Side-chain substitutions in a nanobody against a DUF4325 protein

A tyrosine near the end of a helix marks the site considered here, offering both an aromatic ring and a hydroxyl group beside a stretch of leucines and isoleucines. It belongs to the target, a DUF4325 domain-containing protein from Bacteroidota. The binder is a nanobody of 120 residues. Every structure and outcome described here is computed rather than measured.

Target sequence: MEIKYKINIAKDFSPYPAGRYRTEGKTSGEVFLYDHLMAKLTAAIYENVLLEVDLTGMNGYPSSFISGSFGKFSYELGKLIGKKEASNLLLKHISFVCSDSNAKIKAFQDEINNPITKK

Starting binder sequence: DVQLVESGGGLVQAGGSLRLSCAASGFTFSSSDMYWGRQAPGKGREWVSFIKNNGSFIAYASSVKGRFTISRDNAKNTLYLQMNNLKPEDTALYYCAKLDLTPYYISASWGQGTQVTVSS

A model of the two together, with the target as the first chain:
């Protein structure tokens, strides 16, 4: 599966993302989800291609940001096609890369696999 | 404009088999990810099985894995569900659904459904 779409969170959005909801600030997970992630990830799924998400350069990766973005996508999709199936579909179409930390990749993958269900 | 018409339901004895079909029109079927869901009387909707537009990824709910097989024929704009070793717990209205992913929504479009009744 080819990489056709790319996001670098630090460069394209913020090196300091924080918060879950849009009301918590311009760098929140919900802002990232709807203003950056949704269009590219939905296109990647429909076109059977990869979205590369580069985590290099982030100065932090708070759980609230991940939950409000990648977690929320996984949770909402899971309501339609099942929780496990949603995470598998997303991880089939997302390639996380990070040249400065392996821990960032795991944090994002873990939230996709087990999104917060009651927010 | 999206139309999904299910068929192939009916009454069957436990242990029997049925094959459901879903005729699709009003959209590009070969570009759409599809799934089957079901709704038993007095219960919420339950997803059953999922298939990618090109068939590269298939998934089943744990309750039907090993007994049900989803397939698609993109040339005929048709989605299928082969149901084997049916149990009374499989009794439900079965509906075909098109996954609708947009920059704004994660949603689905579905048909009216076909009734499957499994007698003991």
């Amino acid at each position: 599966m080819e990489i056709k779409y790319k996001i670098n969170i630090a460069k394209d959005f913020s090196p300091y993302p924080a918060g879950r909801y849009r009301t918590e600030g311009k760098t929140s997970g919900e802002v990232f989800l709807y203003d950056h992630l949704m269009a590219k990830l939905t296109a990647a799924i429909y076109e059977n291609v990869l979205l590369e998400v580069d985590l290099t350069g982030m100065n932090g990766y708070p759980s609230s940001f991940i939950s409000g973005s990648f977690g929320k996508f996984s949770y909402e999709l899971g309501k339609l096609i099942g929780k496990k199936e949603a995470s598998n579909l997303l991880l089939k179409h997302i390639s996380f890369v990070c040249s400065d930390s392996n821990a960032k990749i795991k944090a994002f993958q873990d939230e996709i696999n087990n999104p917060i269900t009651k927010k | 404009d999206v139309q999904l018409v299910e068929s192939g339901g009916g009454l069957v004895q436990a242990g029997g088999s049925l094959r459901l079909s879903c005729a699709a029109s009003g959209f590009t079927f070969s570009s759409s990810d599809m799934y089957w869901g079901r709704q038993a009387p007095g219960k919420g909707r339950e997803w059953v099985s999922f298939i990618k537009n090109n068939g590269s990824f298939i998934a089943y709910a744990s309750s039907v894995k090993g007994r049900f097989t989803i397939s698609r024929d993109n040339a005929k704009n048709t989605l299928y569900l082969q149901m084997n070793n049916l149990k009374p717990e499989d009794t439900a209205l079965y509906y075909c659904a098109k996954l609708d992913l947009t920059p704004y929504y994660i949603s689905a479009s579905w048909g009216q459904g076909t009734q499957v009744t499994v007698s003991s």

Numbering runs sequentially along each chain and follows no antibody scheme. In the starting model, the target's Tyr46 hydrogen bonds to the backbone of the binder's third variable loop, CDR3, whose side chains lie against the target's helices. CDR2 makes polar contacts around the target's Asn48, while CDR1 and the framework meet its Ile81. Each round is compared with the parent sequence, meaning the best design so far.

Round 1 changes phenylalanine 50 to tyrosine, serine 56 to glutamate and isoleucine 106 to phenylalanine, yielding a binder predicted to grip the target far less firmly than the parent. The binder's Phe50 had rested on the target's Ile81 and Leu89, Ser56 had grazed Lys92, and Ile106 had nestled among Met38, Phe73, Glu76 and Leu77. The variant cannot be placed reliably, and no single substitution can be blamed.

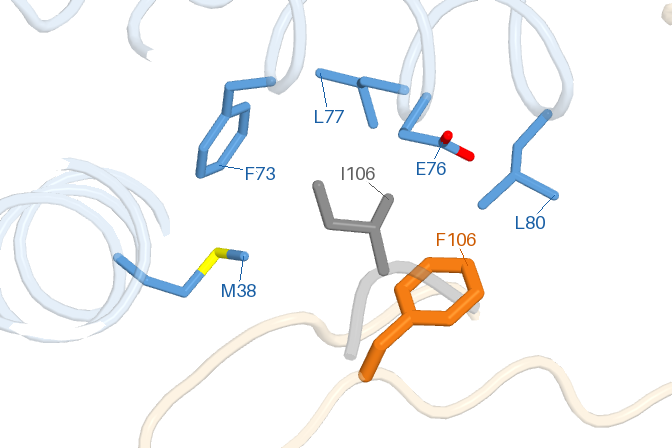
Isoleucine 106 to phenylalanine, laid onto the parent's pose, with the old side chain gray, the new one orange and target Met38, Phe73, Glu76, Leu77 and Leu80 blue. These views use one predicted model apiece and draw its polar contacts as dashes; only those that persist from model to model count as bonds in the text.

In round 2, the leucine 99 to tyrosine variant is expected to lose much of its affinity. Leu99, in CDR3, lies against the target's Leu77 and Leu80, and its backbone bonds to Tyr46. No dependable complex emerges with tyrosine, whose large, polar-tipped ring may fit poorly against these aliphatic neighbours.

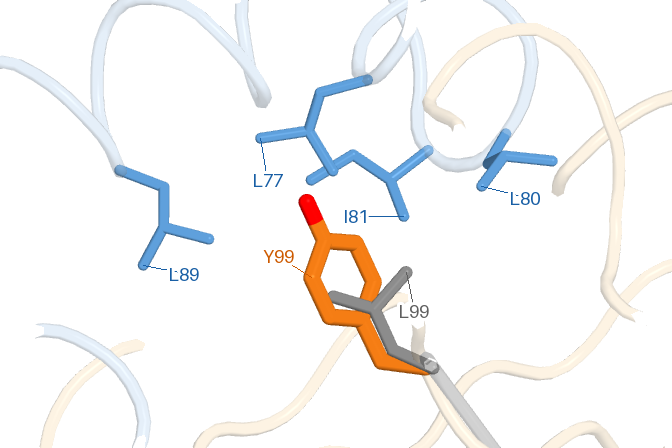
Leucine 99 to tyrosine, overlaid on the parent's pose beside target Leu77, Leu80, Ile81 and Leu89.

Round 3 sets the isoleucine 106 to leucine variant against the parent, and its predicted binding is far worse. The contacts around the target's Phe73 give way to no clear arrangement. Since the two side chains are isomers, the result suggests that shape matters here beyond hydrophobicity alone.

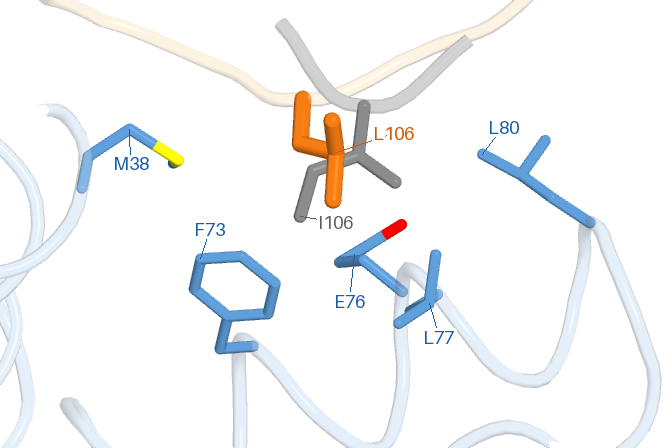
Isoleucine 106 to leucine among target Met38, Phe73, Glu76, Leu77 and Leu80.

In round 4, changing aspartate 33 to arginine, leucine 101 to phenylalanine and proline 103 to leucine makes the nanobody a much poorer predicted binder. In the parent, Asp33 only brushes the target's Ile45, Leu101 covers Thr42, Ile45 and Tyr46, and Pro103 sits on Ala39. All the replacements are larger, so crowding is plausible, but there is no trustworthy structure to confirm it.

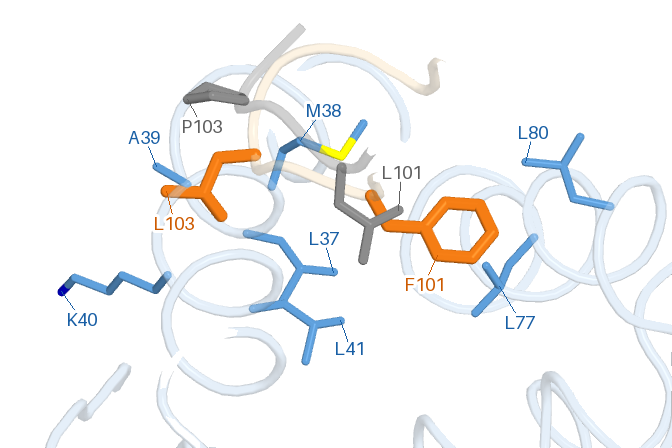
Leucine 101 to phenylalanine and proline 103 to leucine, overlaid on the parent's pose near target Leu37 through Leu41, Leu77 and Leu80.

Round 5 changes proline 103 to asparagine, and computed binding falls steeply. The proline had met the target's Ala39, whereas the variant finds no settled position. Proline may both stiffen CDR3 and supply a compact nonpolar surface, which asparagine would not.

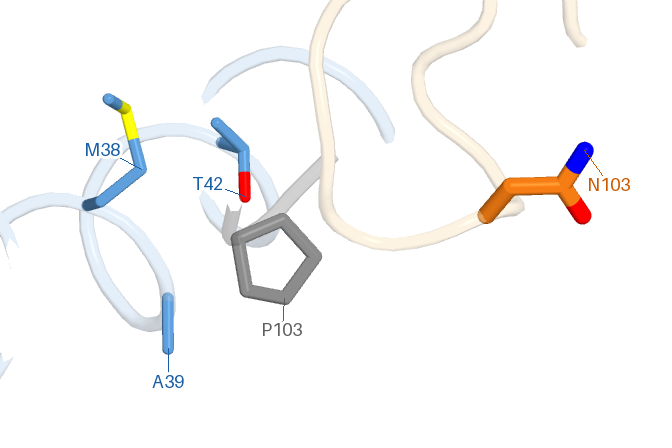
Proline 103 to asparagine, overlaid on the parent's pose near target Met38, Ala39 and Thr42.

Under round 6's substitutions, lysine 52 to valine, threonine 102 to glutamate and isoleucine 106 to methionine, interaction is predicted to be strongly disfavoured. Lys52, in CDR2, hydrogen bonds to the target's Asn48 and the backbone of Ile45, as a valine side chain cannot. Thr102 only skims the target's Met38 and Thr42, while Ile106 packs around Phe73. With no reliable model of the variant, the effects cannot be separated.

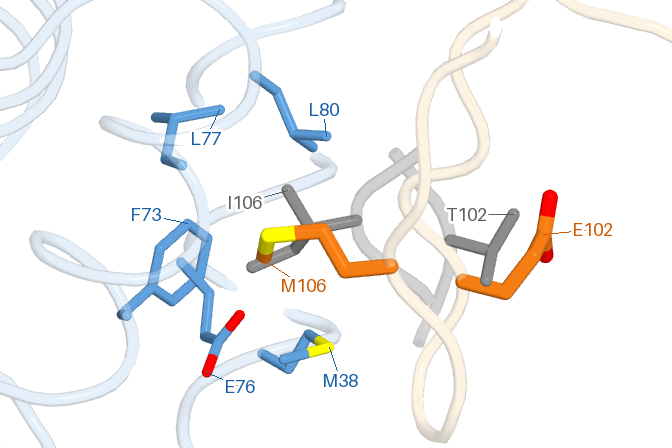
Isoleucine 106 to methionine and threonine 102 to glutamate, with target Met38, Phe73, Glu76, Leu77 and Leu80.

Round 7, leucine 99 to glutamate, yields a binder expected to hold the target far less firmly. No convincing placement results. A charge beside the target's Leu77 and Leu80 would probably be costly, because it must shed water without gaining a partner.

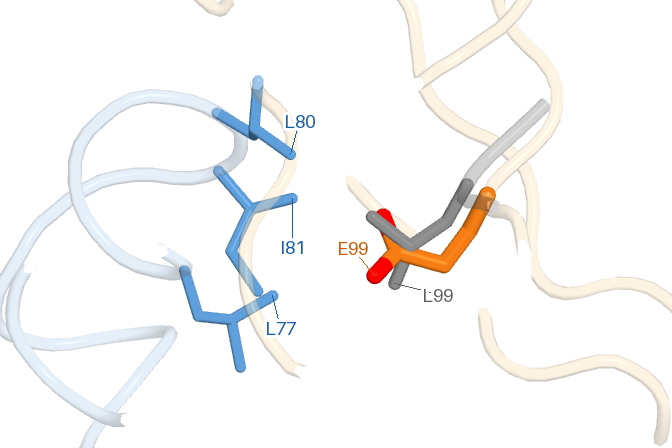
Leucine 99 to glutamate, overlaid on the parent's pose beside target Leu77, Leu80 and Ile81.

The round 8 variant, with serine 31 to glutamate, asparagine 53 to threonine and leucine 99 to threonine, is predicted to lose affinity heavily. In the parent, Ser31 scarcely reaches the target's Tyr46, while Asn53 bonds to that residue's backbone and to Asn48. Threonine may be too short to replace either Asn53 or Leu99, though the variant's contacts are unresolved. The starting sequence remains the parent.

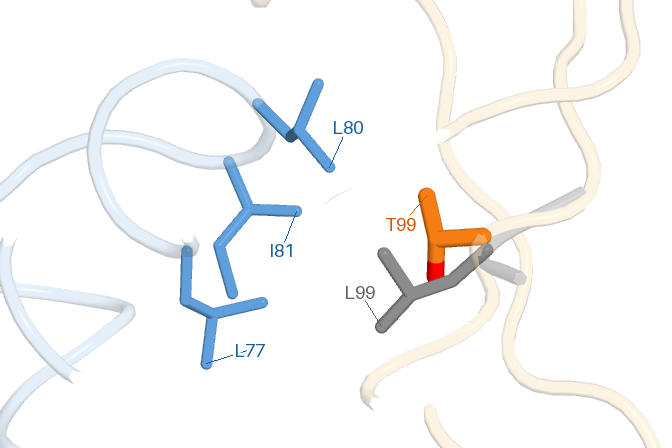
Leucine 99 to threonine, overlaid on the parent's pose beside target Leu77, Leu80 and Ile81.

Round 9 weighs alanine 108 to serine against the parent, and its predicted binding is far better. This CDR3 residue makes only glancing contact with the target's Leu80, both before and after, so the contacts do not explain the gain. Ser108 is carried forward.

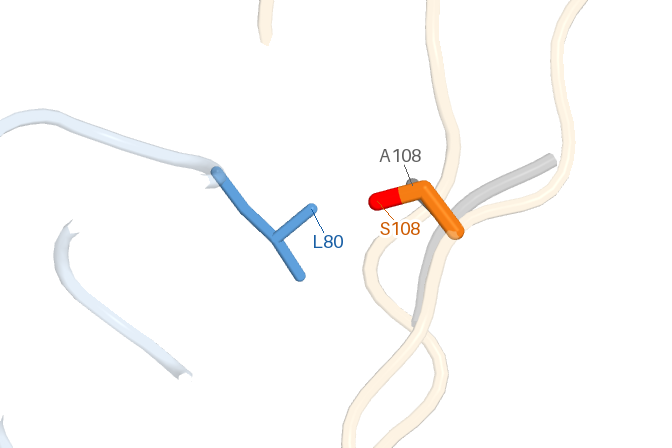
Alanine 108 to serine beside target Leu80.

Relative to this new parent, asparagine 54 to aspartate in round 10 gives a poorer predicted binder. Asn54, in CDR2, lightly touches the target's Asn48, but Asp54 keeps no consistent contact. The neighbouring Asn53 also loses its hydrogen bond to the backbone of the target's Tyr46, which may account for the decline.

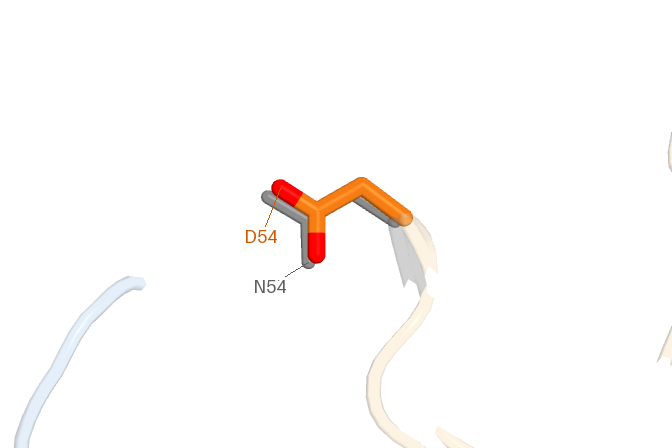
Asparagine 54 to aspartate, with the old binder laid onto the new pose and no target residue near enough to draw.

Round 11 changes threonine 102 to glutamine, and modelled binding drops sharply. Thr102 has only marginal contact with the target's Met38 and Thr42, yet the variant has no well-defined binding position. The contacts offer little explanation, although the branched threonine might help shape CDR3.

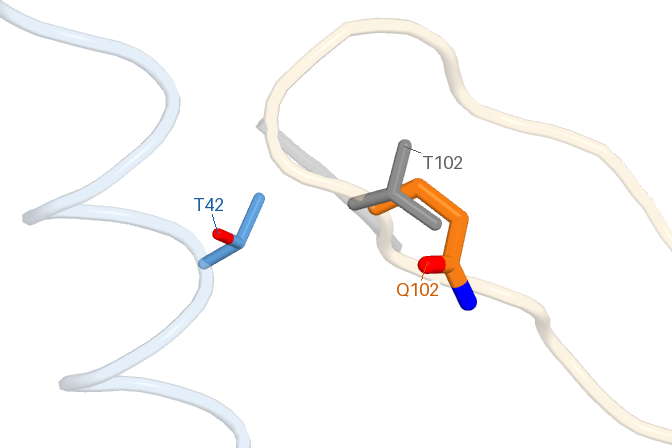
Threonine 102 to glutamine beside target Thr42.

With aspartate 33 to histidine in round 12, interaction is predicted to be favoured. Where the aspartate in CDR1 hardly reached the target's Ile45, histidine packs against it, and a largely neutral ring plausibly suits that nonpolar side chain better. The binder's Lys52 now also leans on Ile45 and bonds to His93, and its Ser56 bonds to Asn48. In exchange, Asn53 loses its bond to the target's Asn48, and Phe57 and Ile106 cease packing against the target's Lys92 and Glu76, respectively. His33 joins Ser108 in the parent sequence.

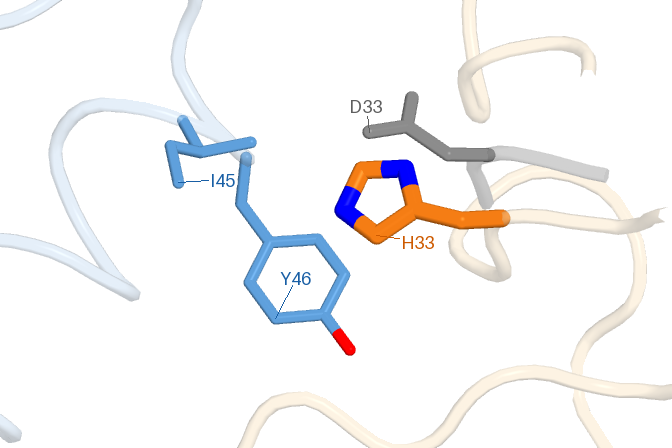
Aspartate 33 to histidine beside target Ile45 and Tyr46.

Round 13 combines histidine 33 to aspartate, leucine 101 to isoleucine and proline 103 to asparagine, yielding a binder with a far weaker predicted grip. The parent's His33 meets the target's Ile45, its Leu101 meets Thr42 and Ile45, and its Pro103 meets Ala39. The variant gives no credible complex. Asp33 and Asn103 have each fared worse than the residues they replace, so little can be inferred about Ile101.

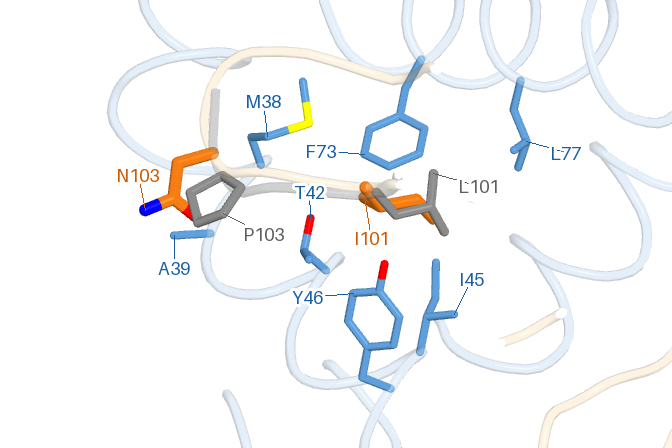
Leucine 101 to isoleucine and proline 103 to asparagine, with target residues including Ala39, Thr42, Ile45 and Tyr46.

The round 14 variant, with tyrosine 35 to arginine, asparagine 54 to aspartate and serine 108 to threonine, is expected to gain affinity. Tyr35, in CDR1, lay against the target's Leu80 and Ile81. Arg35 still lies against Leu80 and also hydrogen bonds to its backbone, near a helix end where free carbonyls suit a positive donor. Positions 54 and 108 remain in faint contact with the target's Asn48 and Leu80, respectively.

There are apparent costs. The binder's Trp47 loses its bond to the backbone of Ile81, its Leu99 no longer packs against Leu77 and Leu80, and its Lys52 comes near the like-charged Lys92. The arginine is a tempting explanation for the gain, but no variant isolates it. All three substitutions are carried forward, including Asp54, which fared worse alone in an earlier parent.

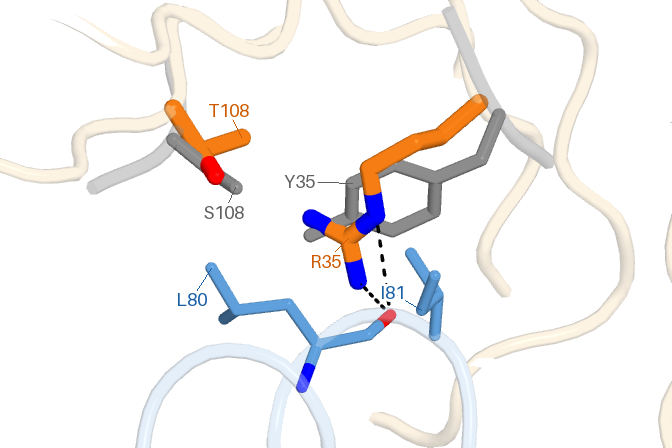
Tyrosine 35 to arginine and serine 108 to threonine beside target Leu80 and Ile81.

Round 15 compares the parent with a variant carrying serine 56 to asparagine, phenylalanine 57 to histidine and aspartate 100 to proline. Its computed binding is far worse. The backbone of Ser56 had bonded to the target's Lys92, Phe57 had covered Asn88 and Leu89, and Asp100 had no lasting contact. A more polar ring or a constrained CDR3 could be responsible, but the variant's placement is too uncertain to tell.

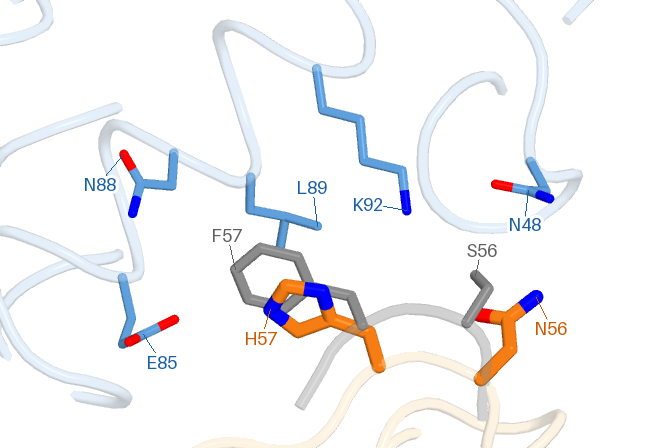
Phenylalanine 57 to histidine and serine 56 to asparagine, with target Asn48, Glu85, Asn88, Leu89 and Lys92.

In round 16, lysine 52 to glutamine leaves the nanobody a roughly equivalent predicted binder. Glutamine keeps the hydrogen bonds to the target's His93 and Ile45 backbone, and bonds to Lys92 where like charges had been close. It gives up the bond to Asn48 and the packing against Ile45. Elsewhere, the binder's His33 gains packing against Ile45 and its Asp54 engages Asn48, while its Ser56 loses the bond to Lys92. These changes appear to cancel, and the parent is retained.

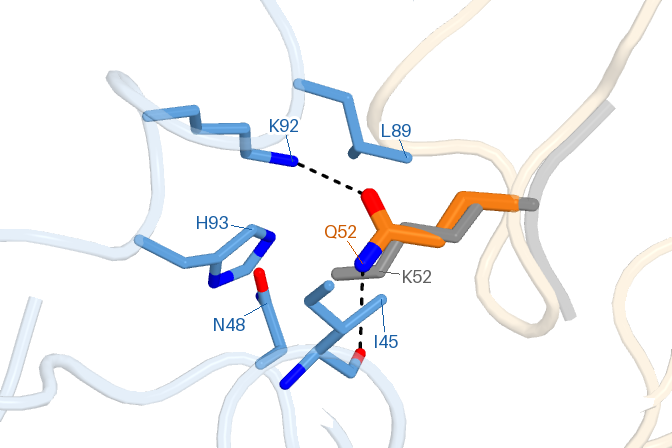
Lysine 52 to glutamine among target Ile45, Asn48, Leu89, Lys92 and His93.

The best design overall is that of round 14, which is predicted to bind far better than the start and has a confidently modelled interface. It differs from the start in carrying His33, Arg35, Asp54 and Thr108.

Final binder sequence: DVQLVESGGGLVQAGGSLRLSCAASGFTFSSSHMRWGRQAPGKGREWVSFIKNDGSFIAYASSVKGRFTISRDNAKNTLYLQMNNLKPEDTALYYCAKLDLTPYYISTSWGQGTQVTVSS

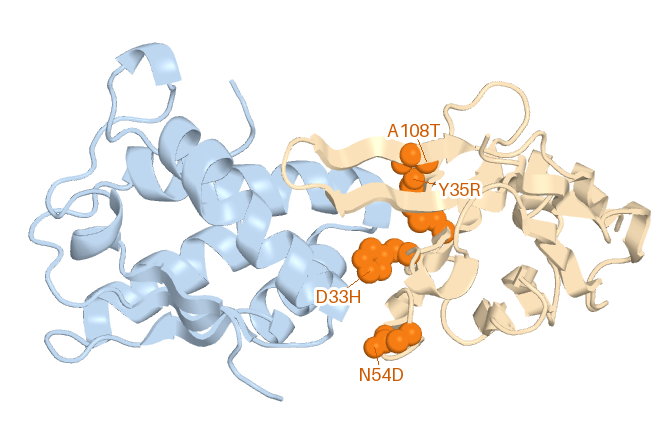
The final complex, with the target pale blue, the binder pale orange and the side chains that differ from the start as orange spheres.

The predictions favour a binder that meets this target's helices with nonpolar side chains of particular shapes. In CDR3, these are Leu101 on the target's Thr42 and Ile45, Pro103 on Ala39, and Ile106 on Phe73 and Glu76. The binder's aromatic Trp47, Phe50 and Phe57 cover the surface from Leu80 to Leu89. Hydrogen-bond donors at binder positions 35, 52 and 53 reach the target's backbone at Leu80, Ile45 and Tyr46, with lysine or glutamine serving about equally at 52.

The predictions also prefer histidine to aspartate at binder position 33, and a small hydroxyl-bearing residue at 108, although only serine is tested there alone. They disfavour tyrosine or glutamate at 99, glutamine at 102, asparagine at 103 and even leucine at 106, so this stretch of CDR3 appears to be best left as it is.